# Side-chain replacements in a minibinder against a fungal peptidyl-tRNA hydrolase

A loop glutamate, directly after a proline, marks the site examined here on peptidyl-tRNA hydrolase from Fungi incertae sedis. The binder is an 88-residue minibinder. All structures and binding effects are computed, and none has been tested experimentally.

Target sequence: MTLTSSPAPQTESLTTDTKPTALLSPPTTEQMPLTMFVVIRKDLAKTLSWPAGSVITQACHATAAVLHLNKDNPDVQQYLKDWKGMTKVSYEVKNETALRAVADKLTDKNIPYHMWVEQPENIITCLATVPIRKDSAGDAFKKCSLYR

Starting binder: MLSPDELVAELARELREKDFERTRRLLRARVASGELSPEEAYEIVRRGYRRYIETDPFADKPEMEKLARALFRNIFGADLEALIAAAR

Here is the predicted structure of the unmutated complex.
Amino acid sequence: MTLTSSPAPQTESLTTDTKPTALLSPPTTEQMPLTMFVVIRKDLAKTLSWPAGSVITQACHATAAVLHLNKDNPDVQQYLKDWKGMTKVSYEVKNETALRAVADKLTDKNIPYHMWVEQPENIITCLATVPIRKDSAGDAFKKCSLYR
Amino acid sequence: MLSPDELVAELARELREKDFERTRRLLRARVASGELSPEEAYEIVRRGYRRYIETDPFADKPEMEKLARALFRNIFGADLEALIAAAR
């Protein structure tokens, strides 16, 4: 069957009546919200008995540091420009080994992050990613739970 | 030369001021020369860390003994047990 070289896939809207814009338009940047992902060692509170304020401050350190260190990143700039709508997700992981495993996945995906090292003890406590679109994270957080 | 008690006080002060490199160097040098054993150095670190925590107006780290080993590792680059083994 020789088709006239039918040009455009006029199909971009032809058959599906689904309207989810994110599904129909593969987004490149601005259709998905930028989110910072924060991953915190649960054993700070659970094993080391750190009070909630100390644990919260680790997340503050990591998020401030990653934004500072990546201030020239366009997604960081957009995220901060839109600060009234900024979004973060806080995950927990069991311990240092689990935190490093998440960091390794982020490195493999070329997602910039910062690992906070608490002084004077020189222990890692938390990481934060630059703002990213949710789908770019892949399976990096698959083994994480929301921090409770 | 600073006594053990003076090293404890200096470490606590330097931890408060967030710069303990002078005391780090002194402790490492005295262990390397054999003037302090690794165990004596750990006691100085533990006592200095405890004083720092007890005088910190902003922090409460109730499991401080567990973190004294972490500070020792930061100062010496090795665990106490490894330094004891190496001193033989």

In the starting model, the target's Pro120 is surrounded by binder residues Leu15, Phe20, Tyr52 and Leu71, while its Glu121 meets Tyr49, Lys61 and Leu67. Every replacement is in the binder, and each variant is compared with the parent sequence, the best design up to that point.

## Tyr49→Lys and Asn74→Gln

Combining Tyr49→Lys with Asn74→Gln sharply decreases predicted affinity. In the parent, Tyr49 in helix 3 hydrogen-bonds to the target's Glu121, and Asn74 in helix 4 to its Gln119 and Pro120 backbone. The variant has no reliable bound model, so neither replacement can be singled out.

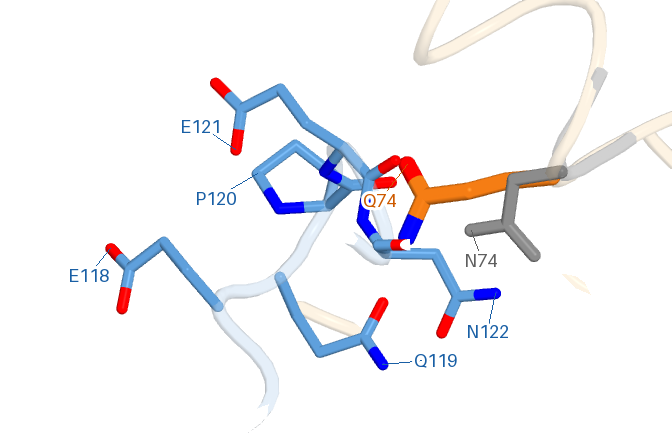
Asn74→Gln overlaid on the parent pose near target Gln119, Pro120 and Asn122, with the old side chain gray, the new one orange and target residues blue. Only one of the repeated predictions is pictured each time, with dashes for its possible hydrogen bonds; only those that persist from model to model count as bonds in the text.

## Glu63→Arg and Leu67→Phe

With Glu63→Arg and Leu67→Phe, predicted affinity decreases steeply. Loop residue Glu63 originally touches target Leu48, and Leu67 in helix 4 lies against target Glu121. The larger side chains may crowd the interface, although the variant's placement is too uncertain to tell.

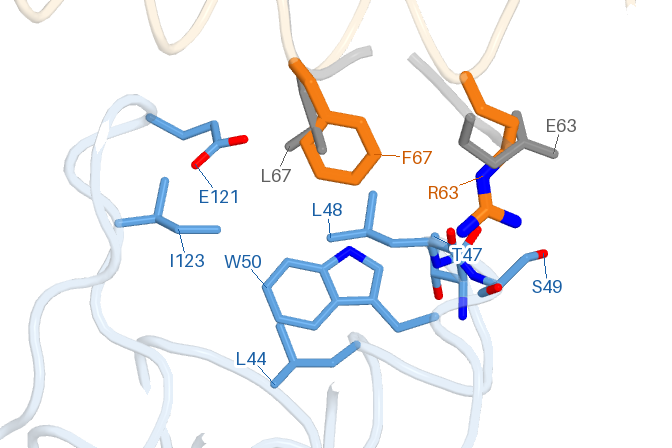
Leu67→Phe and Glu63→Arg overlaid on the parent pose near target Leu48, Trp50 and Glu121.

## Phe20→Asp and Lys61→Leu

Phe20→Asp plus Lys61→Leu brings a large decrease in predicted affinity. A charge replaces the helix 2 ring that covers target Pro120, and the binder loop loses the amine that pairs with target Glu121. Either could contribute, and no dependable pose emerges.

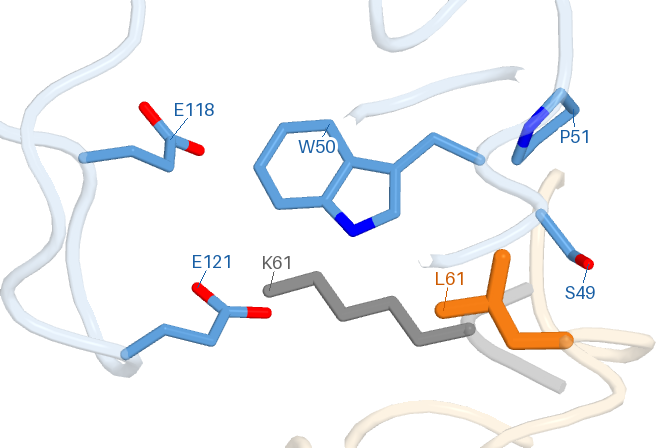
Lys61→Leu near target Trp50, Glu118 and Glu121.

## Leu15→Phe and Leu71→His

When Leu15→Phe accompanies Leu71→His, predicted affinity decreases greatly. These leucines, in helices 1 and 4, rest against the nonpolar ring of target Pro120. Rigid aromatic groups may fit there less well, but no convincing complex is available to check this.

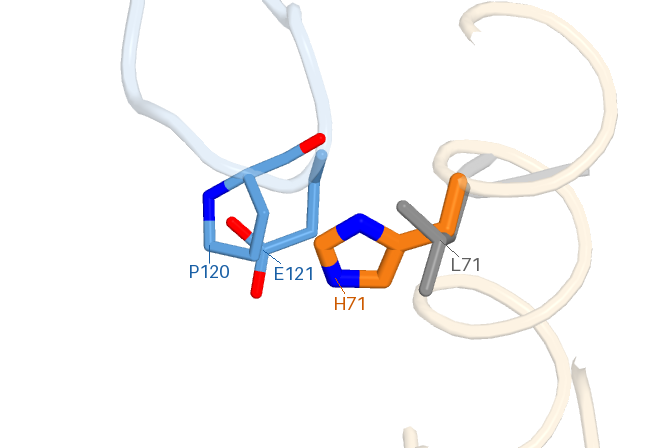
Leu71→His overlaid on the parent pose beside target Pro120 and Glu121.

## Lys18→Arg and Lys66→Tyr

Lys18→Arg together with Lys66→Tyr greatly increases predicted affinity. Loop position 18 makes no persistent target contact with either residue. Position 66 in helix 4 keeps its contact with target Leu48, where an aromatic ring plausibly offers a broader nonpolar surface, though its contribution is not isolated. Both replacements enter the parent sequence.

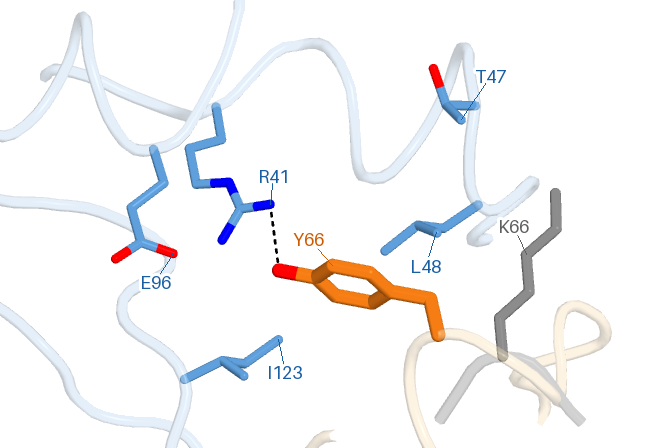
Lys66→Tyr near target Arg41 and Leu48.

## Pro62→His and Tyr66→Phe

Pairing Pro62→His with Tyr66→Phe strongly decreases predicted affinity. Pro62 sits against target Ser49, whereas histidine only grazes Leu48 and Ser49. Phe66 still meets target Leu48, but binder Lys61 loses a salt bridge that it makes to target Glu118 in the current parent. Removing proline may loosen the loop.

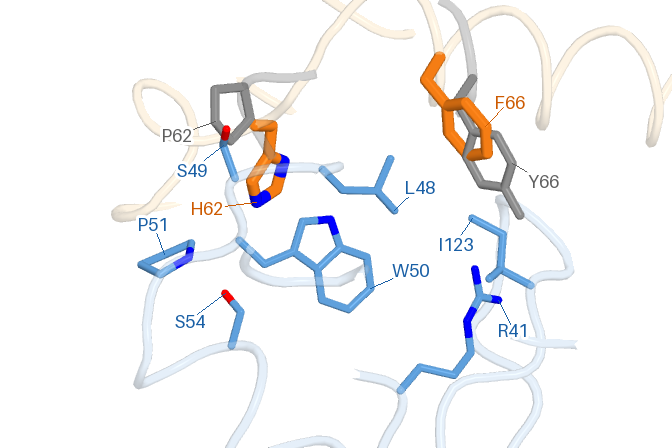
Tyr66→Phe and Pro62→His near target Arg41, Leu48 and Ser49.

## Tyr66→Asp and Asn74→Phe

For Tyr66→Asp with Asn74→Phe, the decrease in predicted affinity is large. Aspartate is a poor chemical match for target Leu48, and phenylalanine cannot make Asn74's hydrogen bond to the target's Pro120 backbone. These remain inferences because the binding mode is unresolved.

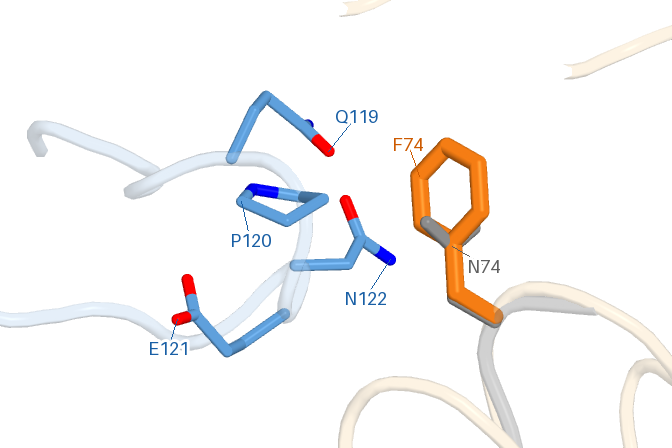
Asn74→Phe overlaid on the parent pose near target Pro120 and Asn122.

## Lys61→Ile

Lys61→Ile alone sharply decreases predicted affinity. The lysine lies against target Trp50 and forms salt bridges with Glu118 and Glu121. Isoleucine is shorter and uncharged, and the variant cannot be placed reliably, suggesting that this parent depends on the charge pairing.

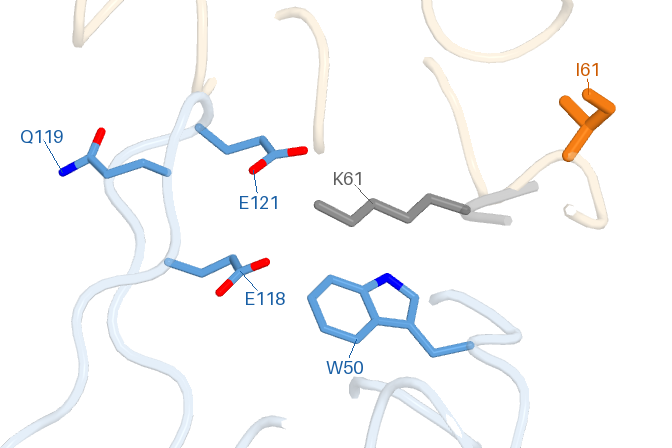
Lys61→Ile overlaid on the parent pose near target Trp50, Glu118 and Glu121.

## Tyr52→Phe

After Tyr52→Phe in helix 3, predicted affinity decreases. Phenylalanine packs against target Pro120, which the tyrosine only brushes in this parent, but binder Phe20 loses its own contact with that proline. Removing the hydroxyl appears to trade one ring contact for another.

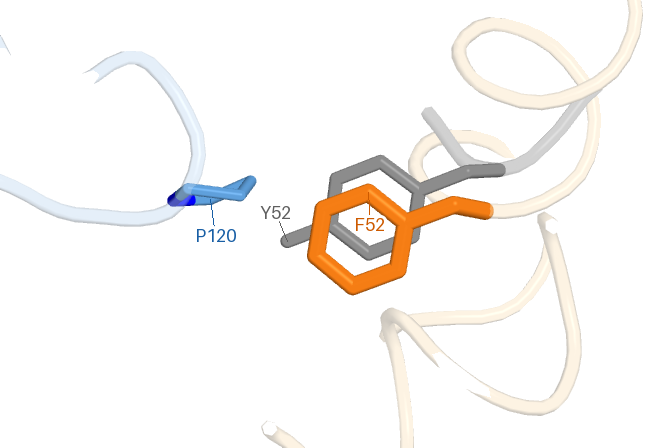
Tyr52→Phe beside target Pro120.

## Lys61→His and Ala70→Met

Lys61→His combined with Ala70→Met decreases predicted affinity substantially. Histidine keeps none of the lysine's contacts, and binder Pro62 leaves target Ser49. In helix 4, Met70 retains alanine's contact with target Glu121 and also reaches Ile123, while binder Asn74 gains a hydrogen bond to target Gln119. These additions apparently cannot offset the loop's disengagement.

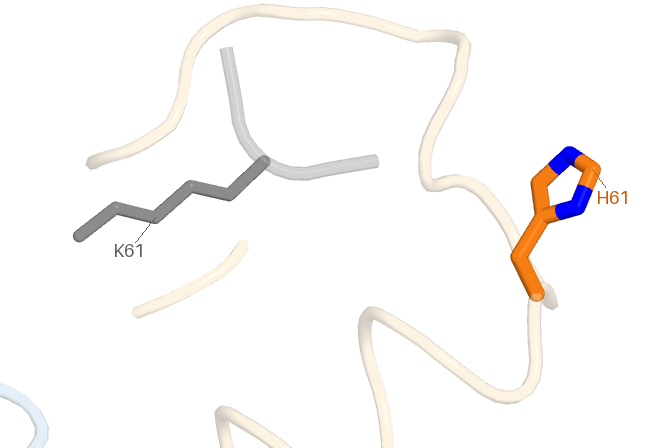
Lys61→His with the parent binder overlaid on the variant's pose, where no target residue is near enough to draw.

## Ala70→Asp and Leu71→Val

A variant carrying Ala70→Asp and Leu71→Val shows a steep decrease in predicted affinity. Aspartate may repel target Glu121, which Ala70 touches, and valine may be too short to reach Pro120 as Leu71 does. With no trustworthy pose, both explanations are tentative.

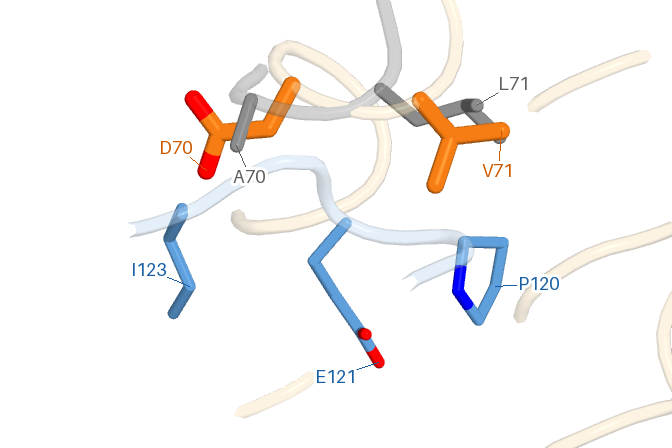
Ala70→Asp and Leu71→Val near target Pro120, Glu121 and Ile123.

## Asp60→His

Asp60→His leaves predicted affinity essentially unchanged. This loop position exchanges packing against target Pro51 for a backbone hydrogen bond to Ser54, apparently an even trade. The parent keeps Asp60.

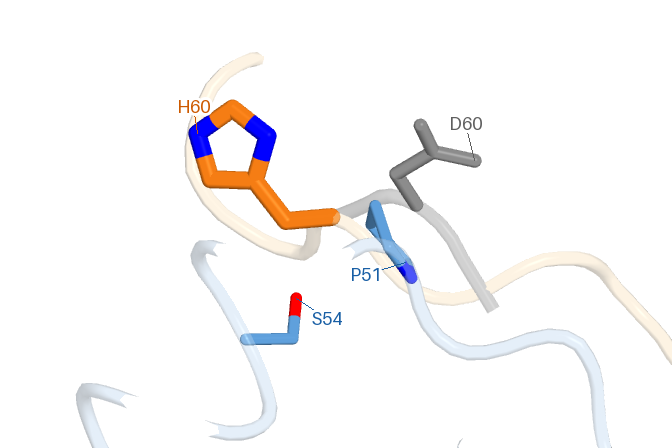
Asp60→His near target Pro51 and Ser54.

## Asp60→Thr and Glu63→Pro

With Asp60→Thr and Glu63→Pro, predicted affinity increases. Thr60 also trades target Pro51 for the backbone bond to Ser54, and Pro63 gives up the contact with target Leu48. Binder Lys61 gains a hydrogen bond to the target's Gln119 backbone. A stiffer or less acidic loop could be responsible, and both replacements are carried forward.

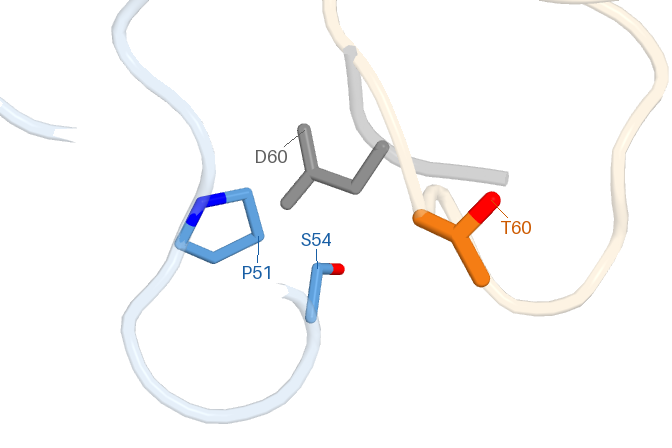
Asp60→Thr near target Pro51 and Ser54.

## Lys61→Leu and Tyr66→Phe

Together, Lys61→Leu and Tyr66→Phe markedly decrease predicted affinity. Leucine keeps only the contact with target Trp50, losing the bonds to Glu118, Gln119 and Glu121. Phe66 stays on target Leu48 but lacks the hydrogen bond that Tyr66 now makes to Arg41. Binder Pro62 also leaves target Ser49 and Trp50, so the cost may be shared.

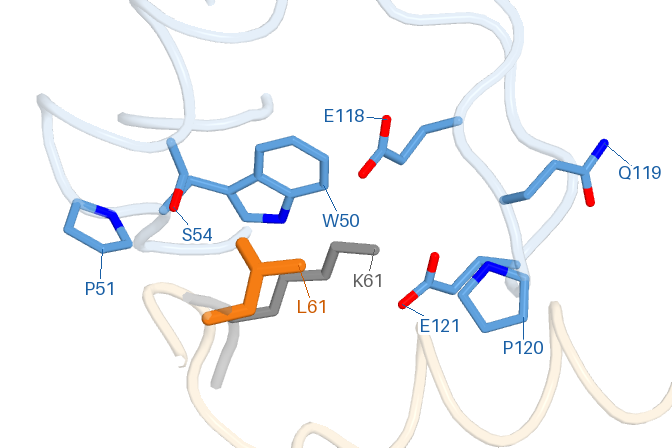
Lys61→Leu near target Trp50, Glu118, Gln119 and Glu121.

## Tyr49→Phe

Tyr49→Phe by itself causes a large decrease in predicted affinity. The ring still lies against target Glu121, but the hydrogen bond is gone. Since only a hydroxyl is removed, that bond appears important, probably as a polar partner for the carboxylate.

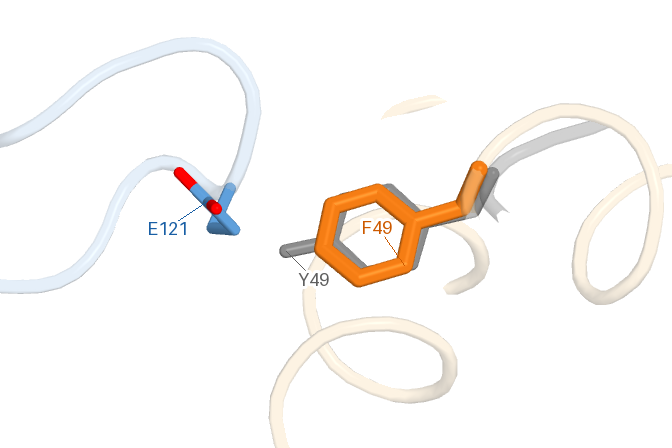
Tyr49→Phe beside target Glu121.

## Thr60→Arg

On introducing Thr60→Arg, predicted affinity increases. Both residues make the same backbone hydrogen bond to target Ser54, so the contacts do not explain the gain. Longer-range attraction to the target's glutamates is one possibility. Arg60 joins the parent sequence.

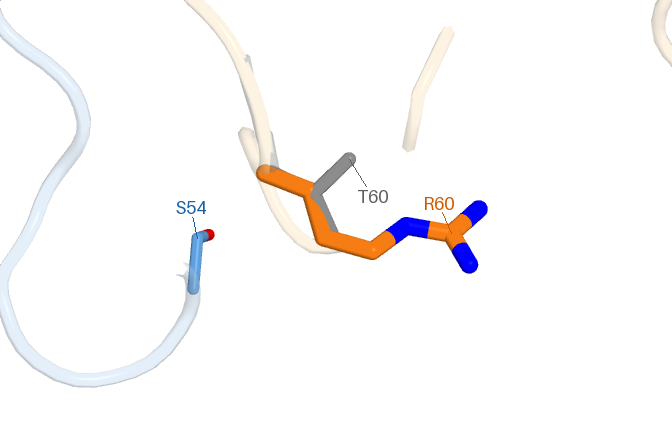
Thr60→Arg beside target Ser54.

## Glu35→Asp and Lys61→Ile

Glu35→Asp with Lys61→Ile has little effect on predicted affinity, and neither is retained. Loop position 35 has no lasting target contact either way. Ile61 touches only target Trp50, losing the lysine's polar bonds, while binder Arg60 releases target Ser54 and Pro62 leaves Trp50. The contacts do not explain why isoleucine is tolerated here but not earlier; the cost of losing Lys61 seems to depend on the rest of the sequence.

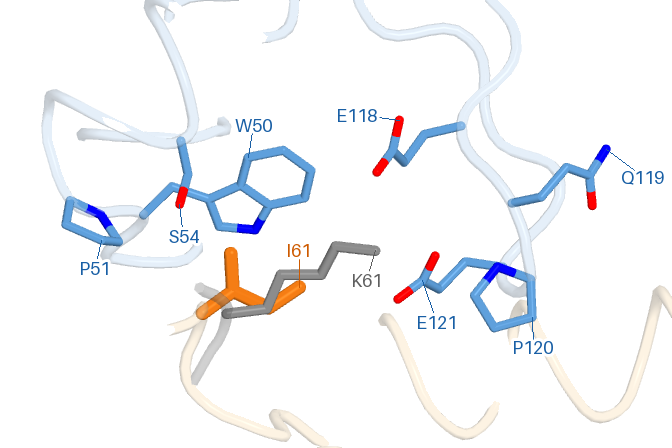
Lys61→Ile near target Trp50, Glu118 and Glu121.

## The resulting design and the preferences of the site

The best design carries Lys18→Arg, Asp60→Arg, Glu63→Pro and Lys66→Tyr. Its predicted affinity is far higher than that of the starting binder, and its interface is modeled with confidence.

Final binder: MLSPDELVAELARELRERDFERTRRLLRARVASGELSPEEAYEIVRRGYRRYIETDPFARKPPMEYLARALFRNIFGADLEALIAAAR

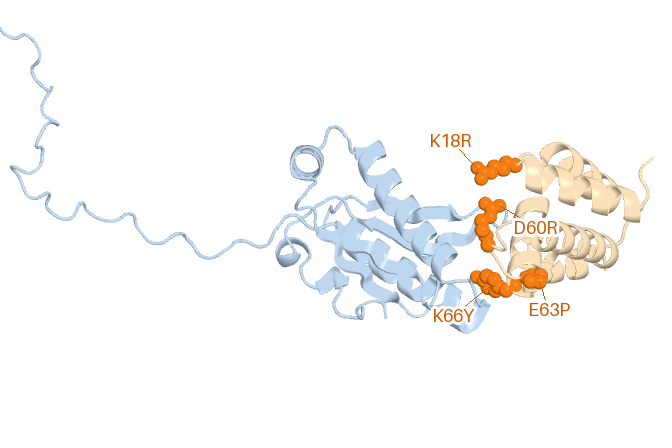
The final complex, with the target pale blue, the binder pale orange and side chains that differ from the start shown as orange spheres.

The predictions favor enclosing target Pro120 with binder Leu15, Phe20, Tyr52 and Leu71, with Asn74 bonding to its backbone. For target Glu121, they favor the hydroxyl of binder Tyr49, with Leu67 and Ala70 packed alongside. Binder Lys61 pairs with target Glu118 and Glu121 and is generally preferred, although one later variant tolerates isoleucine. Nearby, the favored binder residues are arginine at 60, proline at 62 against target Ser49 and Trp50, and tyrosine at 66 against target Leu48 and Arg41.

The clearest changes to avoid are removal of the hydroxyl from binder Tyr49 or, less severely, Tyr52. Acidic residues at binder positions 20, 66 and 70 and aromatic ones at 15, 67, 71 and 74 also appear disfavored, though that evidence comes only from paired replacements.